Designing a minibinder against a BLUF domain-containing protein

The target, a BLUF domain-containing protein from Alphaproteobacteria: MFGSPRHDALERIVYCSKACVDTASLQIISEILGVSRRNNVRDGLTGALAVNDGWFLQVVEGPGPALDGLLRRLADDARHAEIELLSRRTVSGRLFPDWTMVAARITPEIAPQLQRLIDQCRVSPEAAVDALLRIVTGRTGAVESEAR

The starting design, a 91-residue minibinder: MKSKKKLSDEELKEVLKKLLKKFKDPEILIIMINVVIEQAEDDKIFDQFIEILKKFEKNKHPNPKELIIEMLKFMNEQGLLEDFLEYKEAQ

In silico complex, binder last:
């Protein structure tokens, strides 16, 4: 469901948080993704999650009111702490239109890239978003979906 | 509602060989997880998927390739394998 011209503008947020759960557990990560999928389908949200050694970096897209609801749920979720909203902006198209939440798992070989991605997000959130998009889809941020 | 074609064990072995040439074990697993989470039709499929992961993580000597094989069979049985192969091709 998508209706920018007659409804709320499409927005994208970027945030990071410290996991209070074992991020090495495929079961735990899958349960988090399952809850995220169900919520995001209901609310018209799409996005991506990067998981590295106790940290989450998330990019989520959708209507502003739905993002407000998401941020309230995250603030009440004991599985995460130290939540930092790094960016929130109006956008013209989704970068992750096919995914209600797609995950990237960072291996030891890419762990320095994740640290740079977090640092970039604080200075240039769009560069970090483009890097995450490349990691999870193999595409660059130059490919955008248009609302019709 | 289209009927999805199921692959034989021999065809699954060929898919596995191609995956291992292109990706490392953790990359394959996260792709599989993403497809199952995104494409599962109901909570029963999700619950079965979580049970596979629970069983794997209780293993004292876990073998990621054994999990990948079990996941391929699971996705084949649940009609998710075409979605997985389409996603893999986009990578």
């Amino acid at each position: 469901m998508f209706g920018s011209p007659r409804h709320d503008a499409l927005e994208r947020i970027v945030y990071c948080s410290k996991a209070c759960v074992d991020t090495a557990s495929l079961q735990i990560i899958s349960e988090i993704l399952g809850v995220s999928r169900r919520n995001n389908v209901r609310d018209g949200l799409t996005g991506a999650l990067a998981v590295n050694d106790g940290w989450f970096l998330q990019v989520v897209e959708g209507p502003g009111p739905a993002l407000d609801g998401l941020l309230r749920r995250l603030a009440d979720d004991a599985r995460h702490a130290e939540i930092e909203l790094l960016s929130r902006r109006t956008v013209s198209g989704r970068l992750f239109p096919d995914w209600t939440m797609v995950a990237a798992r960072i291996t030891p070989e890419i762990a320095p890239q994740l640290q740079r991605l977090i640092d970039q997000c604080r200075v240039s959130p769009e560069a970090a978003v483009d890097a995450l998009l490349r990691i999870v889809t193999g595409r660059t941020g130059a490919v955008e979906s248009e609302a019709r | 509602m289209k009927s999805k074609k199921k692959l034989s064990d021999e065809e699954l072995k060929e898919v596995l060989k191609k995956l291992l040439k292109k990706f490392k074990d953790p990359e394959i697993l996260i792709i599989m997880i993403n497809v199952v989470i995104e494409q599962a039709e109901d909570d029963k499929i999700f619950d079965q998927f979580i049970e596979i992961l629970k069983k794997f993580e209780k293993n004292k000597h876990p073998n990621p390739k054994e999990l990948i094989i079990e996941m391929l069979k699971f996705m084949n049985e649940q009609g998710l394998l075409e979605d997985f192969l389409e996603y893999k091709e986009a990578q």

The site combines a target helix running from L26 to R38, the loop and strand from W99 to R105, and a helical patch around V136. The binder meets it mainly with its second and third helices. All structures and binding outcomes here are computed, and none has been tested by experiment. Each mutant is built on the best design so far and compared with it. Residues belong to the binder unless marked as the target's.

1. What do F46H and Q91R do? F46, in the third helix, lies against target G34, and the terminal Q91 hydrogen-bonds to the backbone of target V136. Result: predicted binding is about the same, so the starting design stays. H46 rests on target R37, while R91 loses the hydrogen bond and only grazes target I135, T137 and G138. That bond may be dispensable.

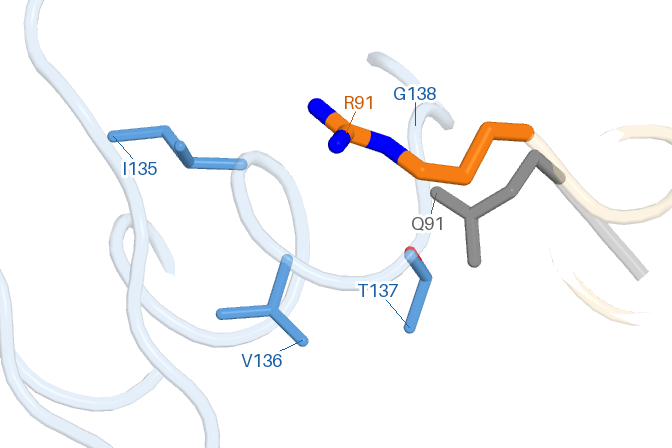
Q91R beside target I135, V136, T137 and G138, with the old side chain gray, the new one orange and target residues blue. These views use one predicted model apiece and draw its polar contacts as dashes; some don't hold up in repeat predictions, and the text doesn't count them.

2. How does the binder respond to A40G and L53K? The loop residue A40 makes a backbone hydrogen bond to target R37, and L53, in the third helix, packs against target L26 and Q27. Result: predicted binding is much weaker, and no reliable pose emerges. Lysine may put a charge where a nonpolar contact is needed, or glycine may loosen the loop.

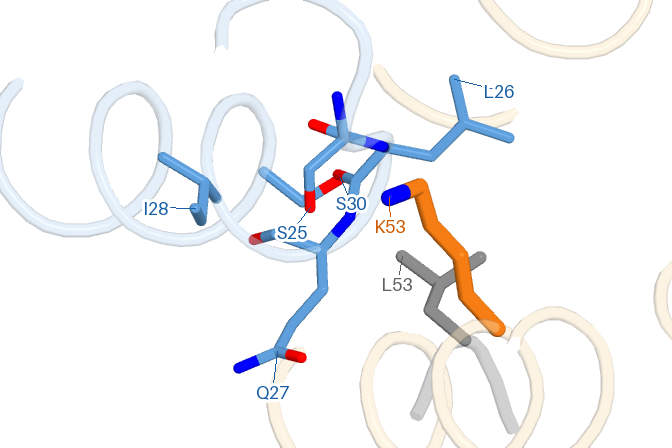
L53K, placed on the earlier design's pose, near target S25, L26, Q27 and S30.

3. What follows from E38D with F46K? E38, in the second helix, packs against target W99 and T100, hydrogen-bonds to the latter's backbone and side chain, and bonds through its own backbone to target R37. F46 covers target G34. Result: the mutant is predicted to bind much more weakly and cannot be placed with confidence. Aspartate may fall short of the target loop, and lysine offers no flat face to lay over a glycine.

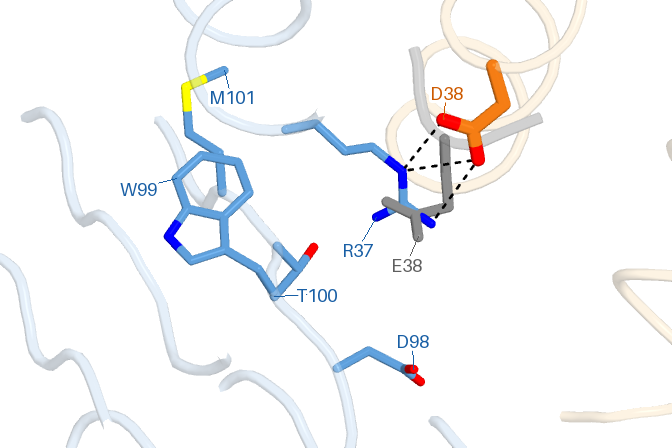
E38D with target R37 and the loop from D98 to M101.

4. What is the effect of I37T and H61K? I37, in the second helix, contacts target S30, L33, G34 and R37, with a backbone hydrogen bond to the last. H61 sits in a loop without lasting target contact. Result: predicted binding is stronger, and this becomes the best design so far. T37 keeps the contact with target L33 and the backbone bond, while K61 stays clear. Elsewhere, I33 reaches target S30 and K24 forms a salt bridge with target E109. The smaller threonine may let the helices settle together, though neither mutation is tested alone.

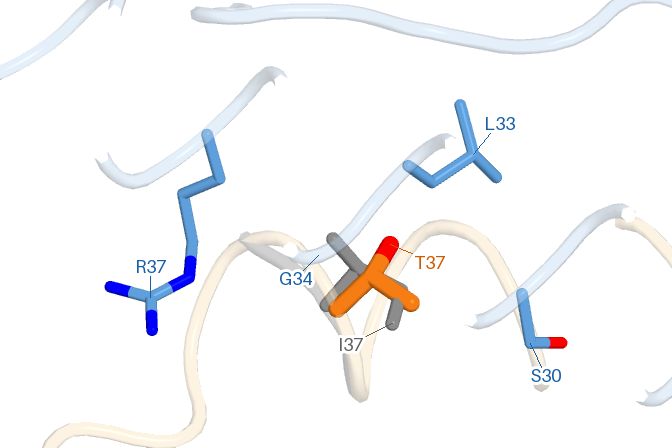
I37T facing target S30, L33, G34 and R37.

5. What happens with E38D and F46A? E38 holds target W99 and T100, and F46 lies over target G34. Result: much weaker binding is predicted. D38 forms a salt bridge with target R37 and still hydrogen-bonds to target T100, but loses the bond to that residue's backbone and the packing on the loop. A46 makes no lasting contact, and the K24 salt bridge goes. The new charge pair apparently cannot repay what the two shorter side chains give up.

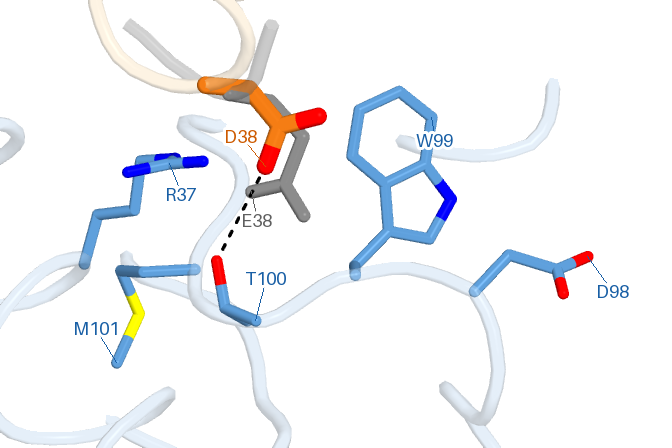
E38D shown with target R37, W99, T100 and M101.

6. How does E38D fare alongside K54R? E38 bonds to target T100, and K54, in the third helix, rests against target Q27. Result: predicted binding is weaker. R54 keeps its contact, but D38 leaves the loop and merely brushes target R37. All three mutants containing E38D lose ground, which suggests that glutamate's extra carbon is needed to hold the loop.

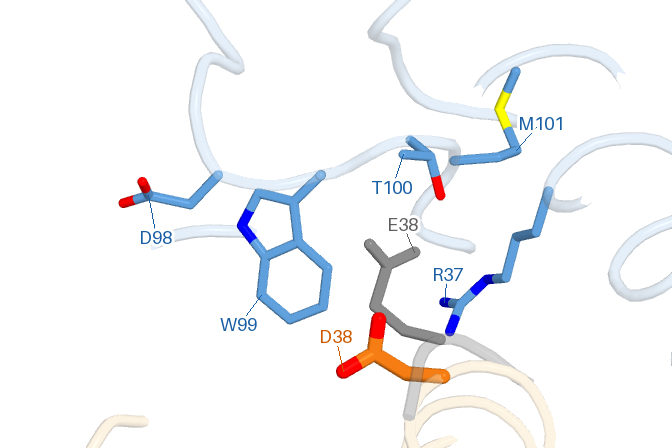
E38D near target R37, D98, W99 and T100.

7. What do I50T and A90V change? I50, in the third helix, packs against target S30 and E31, and A90, in the fifth, just brushes target T137. Result: predicted binding becomes much weaker. T50 only skims target Q27 and S30, and V90 has no lasting contact. Farther away, N34 loses target W99 and E38 loses part of its hold on target T100. A smaller, polar residue at 50 may unseat the binder, although valine could also contribute.

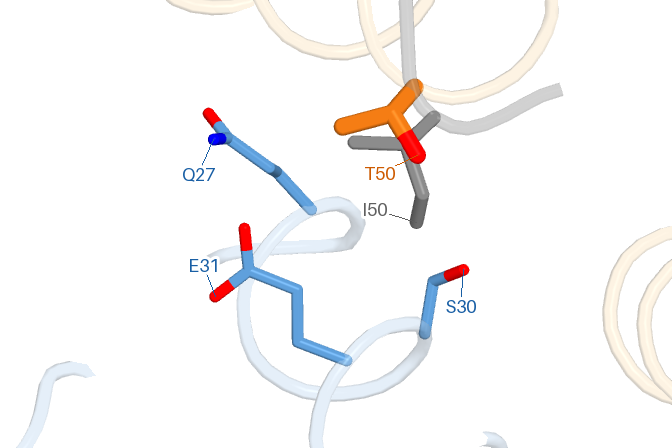
I50T opposite target Q27, S30 and E31.

8. What comes of the larger side chains in L29F and F46W? L29, in the second helix, lightly touches target L26, and F46 covers target G34. Result: the model predicts weaker binding. F29 now packs against target L26 and W46 spans target E31 and G34, while the K24 salt bridge disappears. The added contacts do not explain the decline, but the bulk may strain the fit.

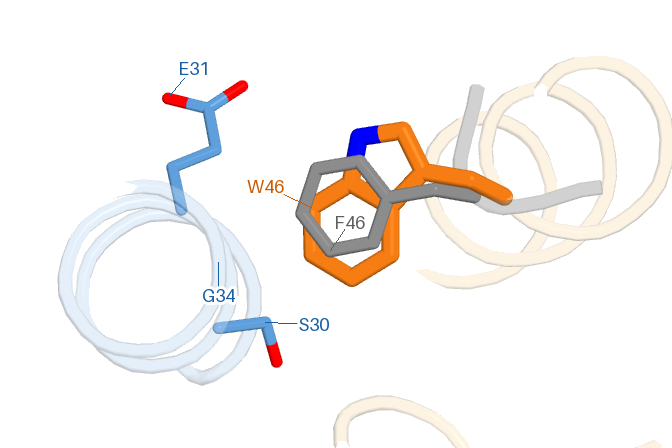
F46W with target S30, E31 and G34.

9. How do I50V and K60G affect binding? I50 spans target S30 and E31, whereas the loop residue K60 has no regular partner on the target. Result: predicted binding is weaker. V50 keeps only target E31, the neighboring F49 also loses target S30, and G60 makes no lasting contact. Valine is nonpolar but one carbon smaller, so size probably matters here.

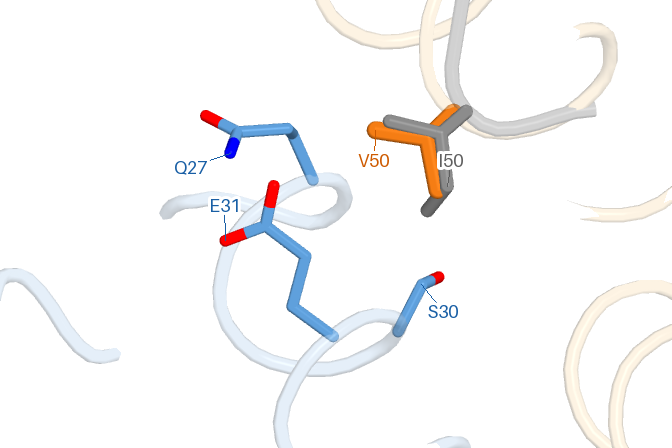
I50V beside target Q27, S30 and E31.

10. What about I30M and D43E? I30, in the second helix, packs against A103 and R105 on the target strand. D43, in the third, is only just in touch with target R38. Result: stronger binding is predicted, making this the best design so far. E43 forms a salt bridge with target R38, and M30 keeps only target A103. Glutamate's longer reach is a plausible cause, though methionine may share the credit. The K24 salt bridge is lost, so it seems inessential.

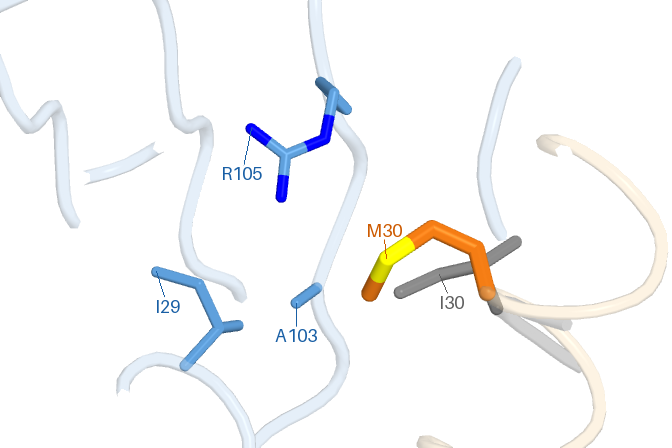
I30M with target I29, A103 and R105.

11. What do I50Y and E57K do? I50 lies on target S30 and E31. E57, in the third helix, packs against target S25 and L26 and hydrogen-bonds to target S25 and the backbone of target L26 and Q27. Result: predicted binding is much weaker, with no trustworthy pose. Backbone NH groups at the start of a helix suit a carboxylate, and lysine cannot accept their hydrogen bonds. Tyrosine may also crowd the interface.

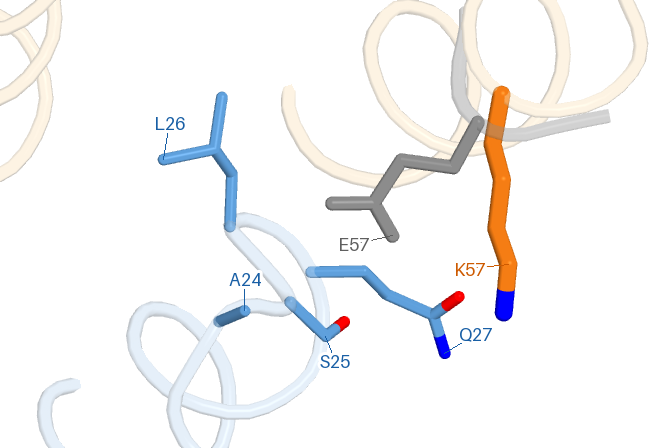
E57K, overlaid on the earlier design's pose, by target A24, S25, L26 and Q27.

12. What happens when F46H is paired with K60G? F46 rests on target G34, and K60 has no lasting target contact. Result: predicted binding is essentially unchanged, and the best design so far stays. H46 hydrogen-bonds to the backbone of target S30, G60 remains clear, and T37 and F49 stop packing against that serine. Histidine is tolerated again, suggesting that a modest ring suits position 46. The result also points to I50V as the likelier cause of mutant 9's decline.

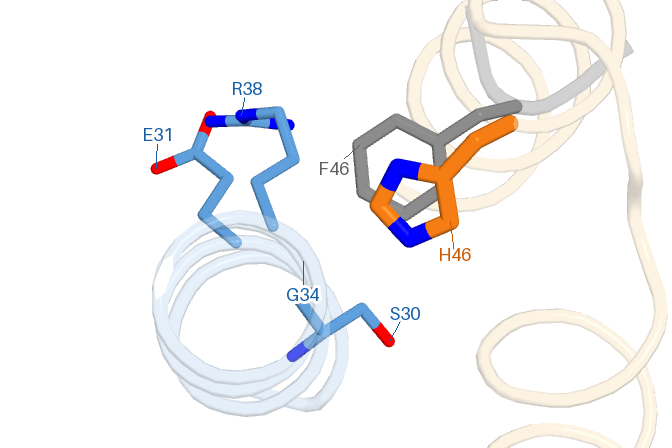
F46H among target S30, E31, G34 and R38.

13. How does the interface take L29Q and N34Y? L29 grazes target L26. N34, in the second helix, packs against target W99, V102 and A103 and hydrogen-bonds to the alanine's backbone. Result: the prediction is for much weaker binding. Q29 still grazes its partner, but Y34 moves to target L33 and bonds to the backbone of target M101. The binder shifts, M30 leaves target A103, and T37 loses its backbone bond. Tyrosine is probably too large for the space beside the strand.

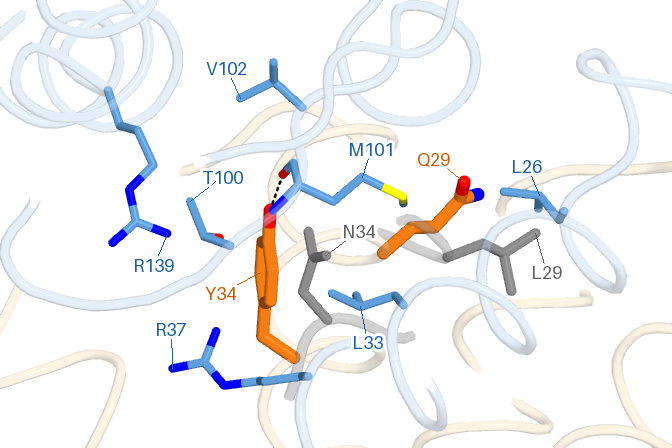
N34Y and L29Q with target L26, L33, R37, M101 and V102.

14. What is the effect of E57L and A90L? E57 caps the target helix through hydrogen bonds to target S25, L26 and Q27, while A90 makes slight contact with target T137. Result: predicted binding is much weaker, and the binder's position is uncertain. Leucine, like lysine, cannot supply that cap. Larger residues at 90 have now appeared in two poor mutants, so A90L may also matter.

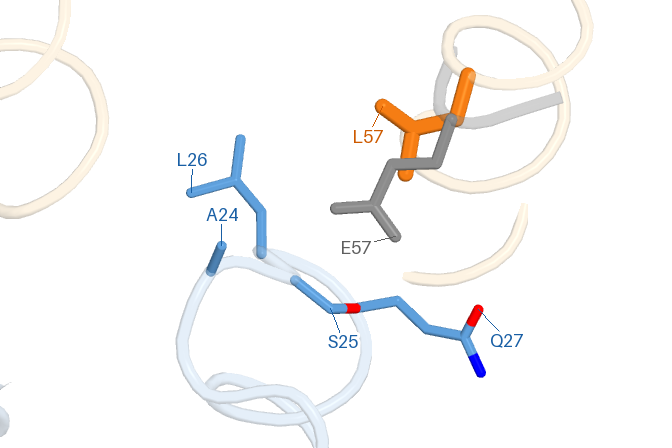
E57L, set on the earlier design's pose, next to target A24, S25, L26 and Q27.

15. What follows from K54R and L67V? K54 lies against target Q27, and L67, in the fourth helix, brushes target L26. Result: this mutant is predicted to bind more weakly. R54 keeps its contact and adds a salt bridge with target E31, but V67 and E57 both lose touch with target L26. An exposed salt bridge may be worth less than the packing around that leucine.

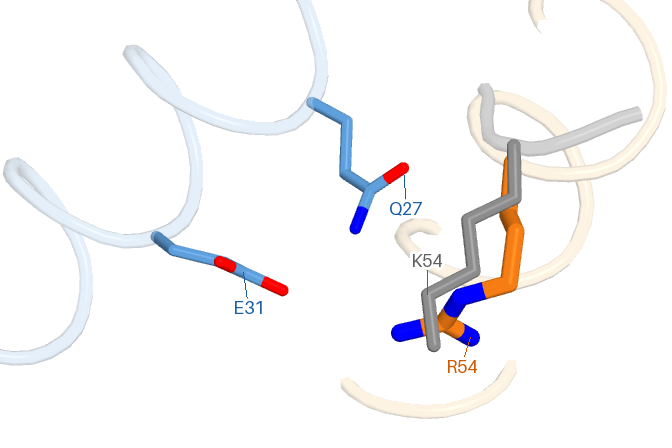
K54R with target Q27 and E31.

16. How do I50N and L53F fare together? I50 contacts target S30 and E31, and L53 contacts target L26 and Q27. Result: predicted binding turns much weaker. F53 retains both partners, while N50 trades its packing for a hydrogen bond to target S30. T37 and F49 also stop packing against that serine. As with threonine, a small polar residue seems a poor substitute for isoleucine, though the ring at 53 may contribute.

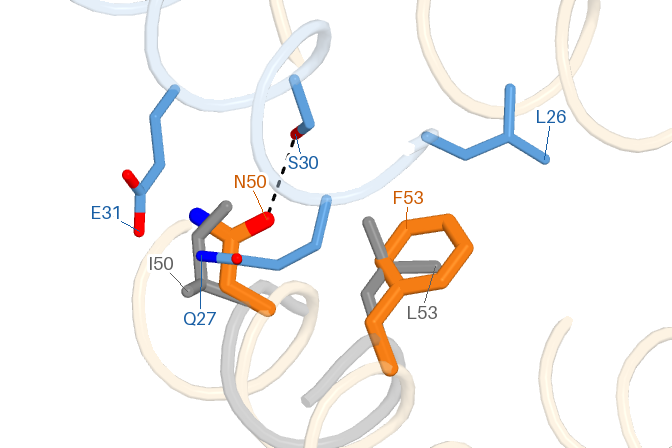
L53F and I50N along target L26, Q27, S30 and E31.

17. What do L67Y and Y87L change? L67 lightly touches target L26. Y87, in the fifth helix, packs against target W99 and hydrogen-bonds to the backbone of target V136. Result: predicted binding is weaker. L87 still meets the tryptophan but has no hydroxyl for the bond, and Y67 makes no lasting contact. The missing bond may explain this, or the change at 67 may disturb the binder's own packing.

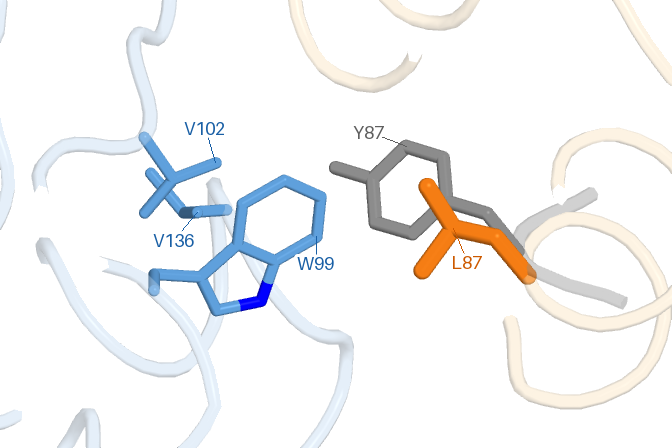
Y87L near target W99, V102 and V136.

18. What comes of N34Q and F49M? N34 fits against target W99, V102 and A103 and bonds to the alanine's backbone. F49, in the third helix, rests on target S30. Result: weaker binding is predicted. Q34 keeps the bond and adds another to the backbone of target M101, yet neither it nor M30 now packs against target A103. M49 hardly reaches target S30. The longer amide may hold the helix off the strand, and methionine may cover the serine less well than a ring.

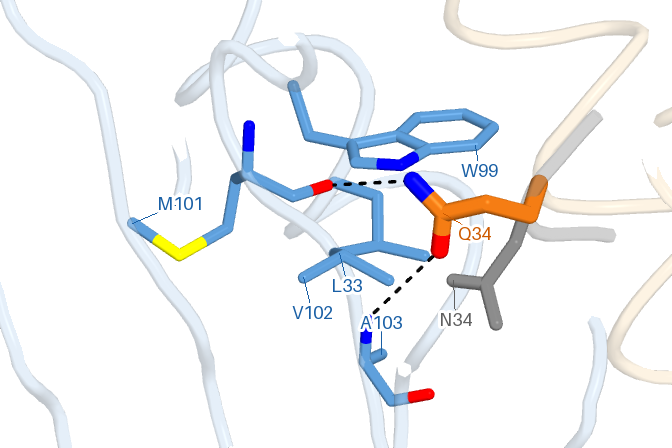
N34Q with target L33, W99, M101, V102 and A103.

The best design overall is mutant 10, which carries I30M, I37T, D43E and H61K and is predicted to bind more strongly than the start, with a confidently modelled interface: MKSKKKLSDEELKEVLKKLLKKFKDPEILMIMINVVTEQAEDEKIFDQFIEILKKFEKNKKPNPKELIIEMLKFMNEQGLLEDFLEYKEAQ

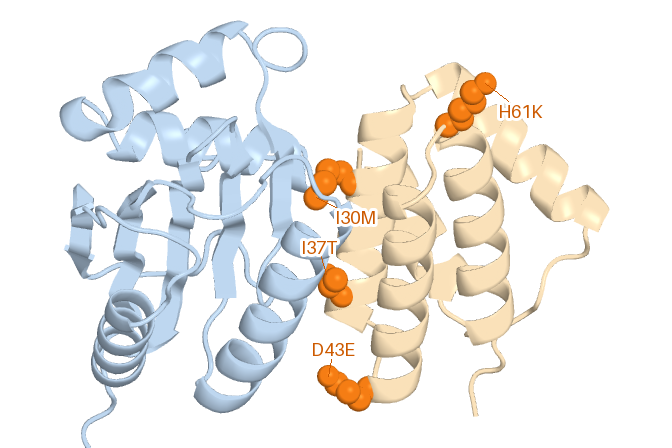
The final complex, with the target pale blue, the binder pale orange and side chains that differ from the start as orange spheres.

Since mutations come in pairs, what this target wants from each position is an inference. The predictions favor three polar anchors: glutamate at 57 capping the target helix, glutamate at 38 holding target T100, and a compact asparagine at 34 bonding to the backbone of target A103. Along the target helix they favor close packing from isoleucine at 50, leucine at 53, phenylalanine at 49 and a modest ring, phenylalanine or histidine, at 46. Threonine at 37, methionine at 30 and a glutamate at 43 that reaches target R38 accompany the gains, and tyrosine at 87 appears worth keeping against target W99 and V136.

The predictions argue against shortening E38, enlarging N34, removing the carboxylate at 57, putting a charge at 53, or making position 50 smaller, polar or much bulkier. They also discourage trading snug packing for an extra hydrogen bond or salt bridge.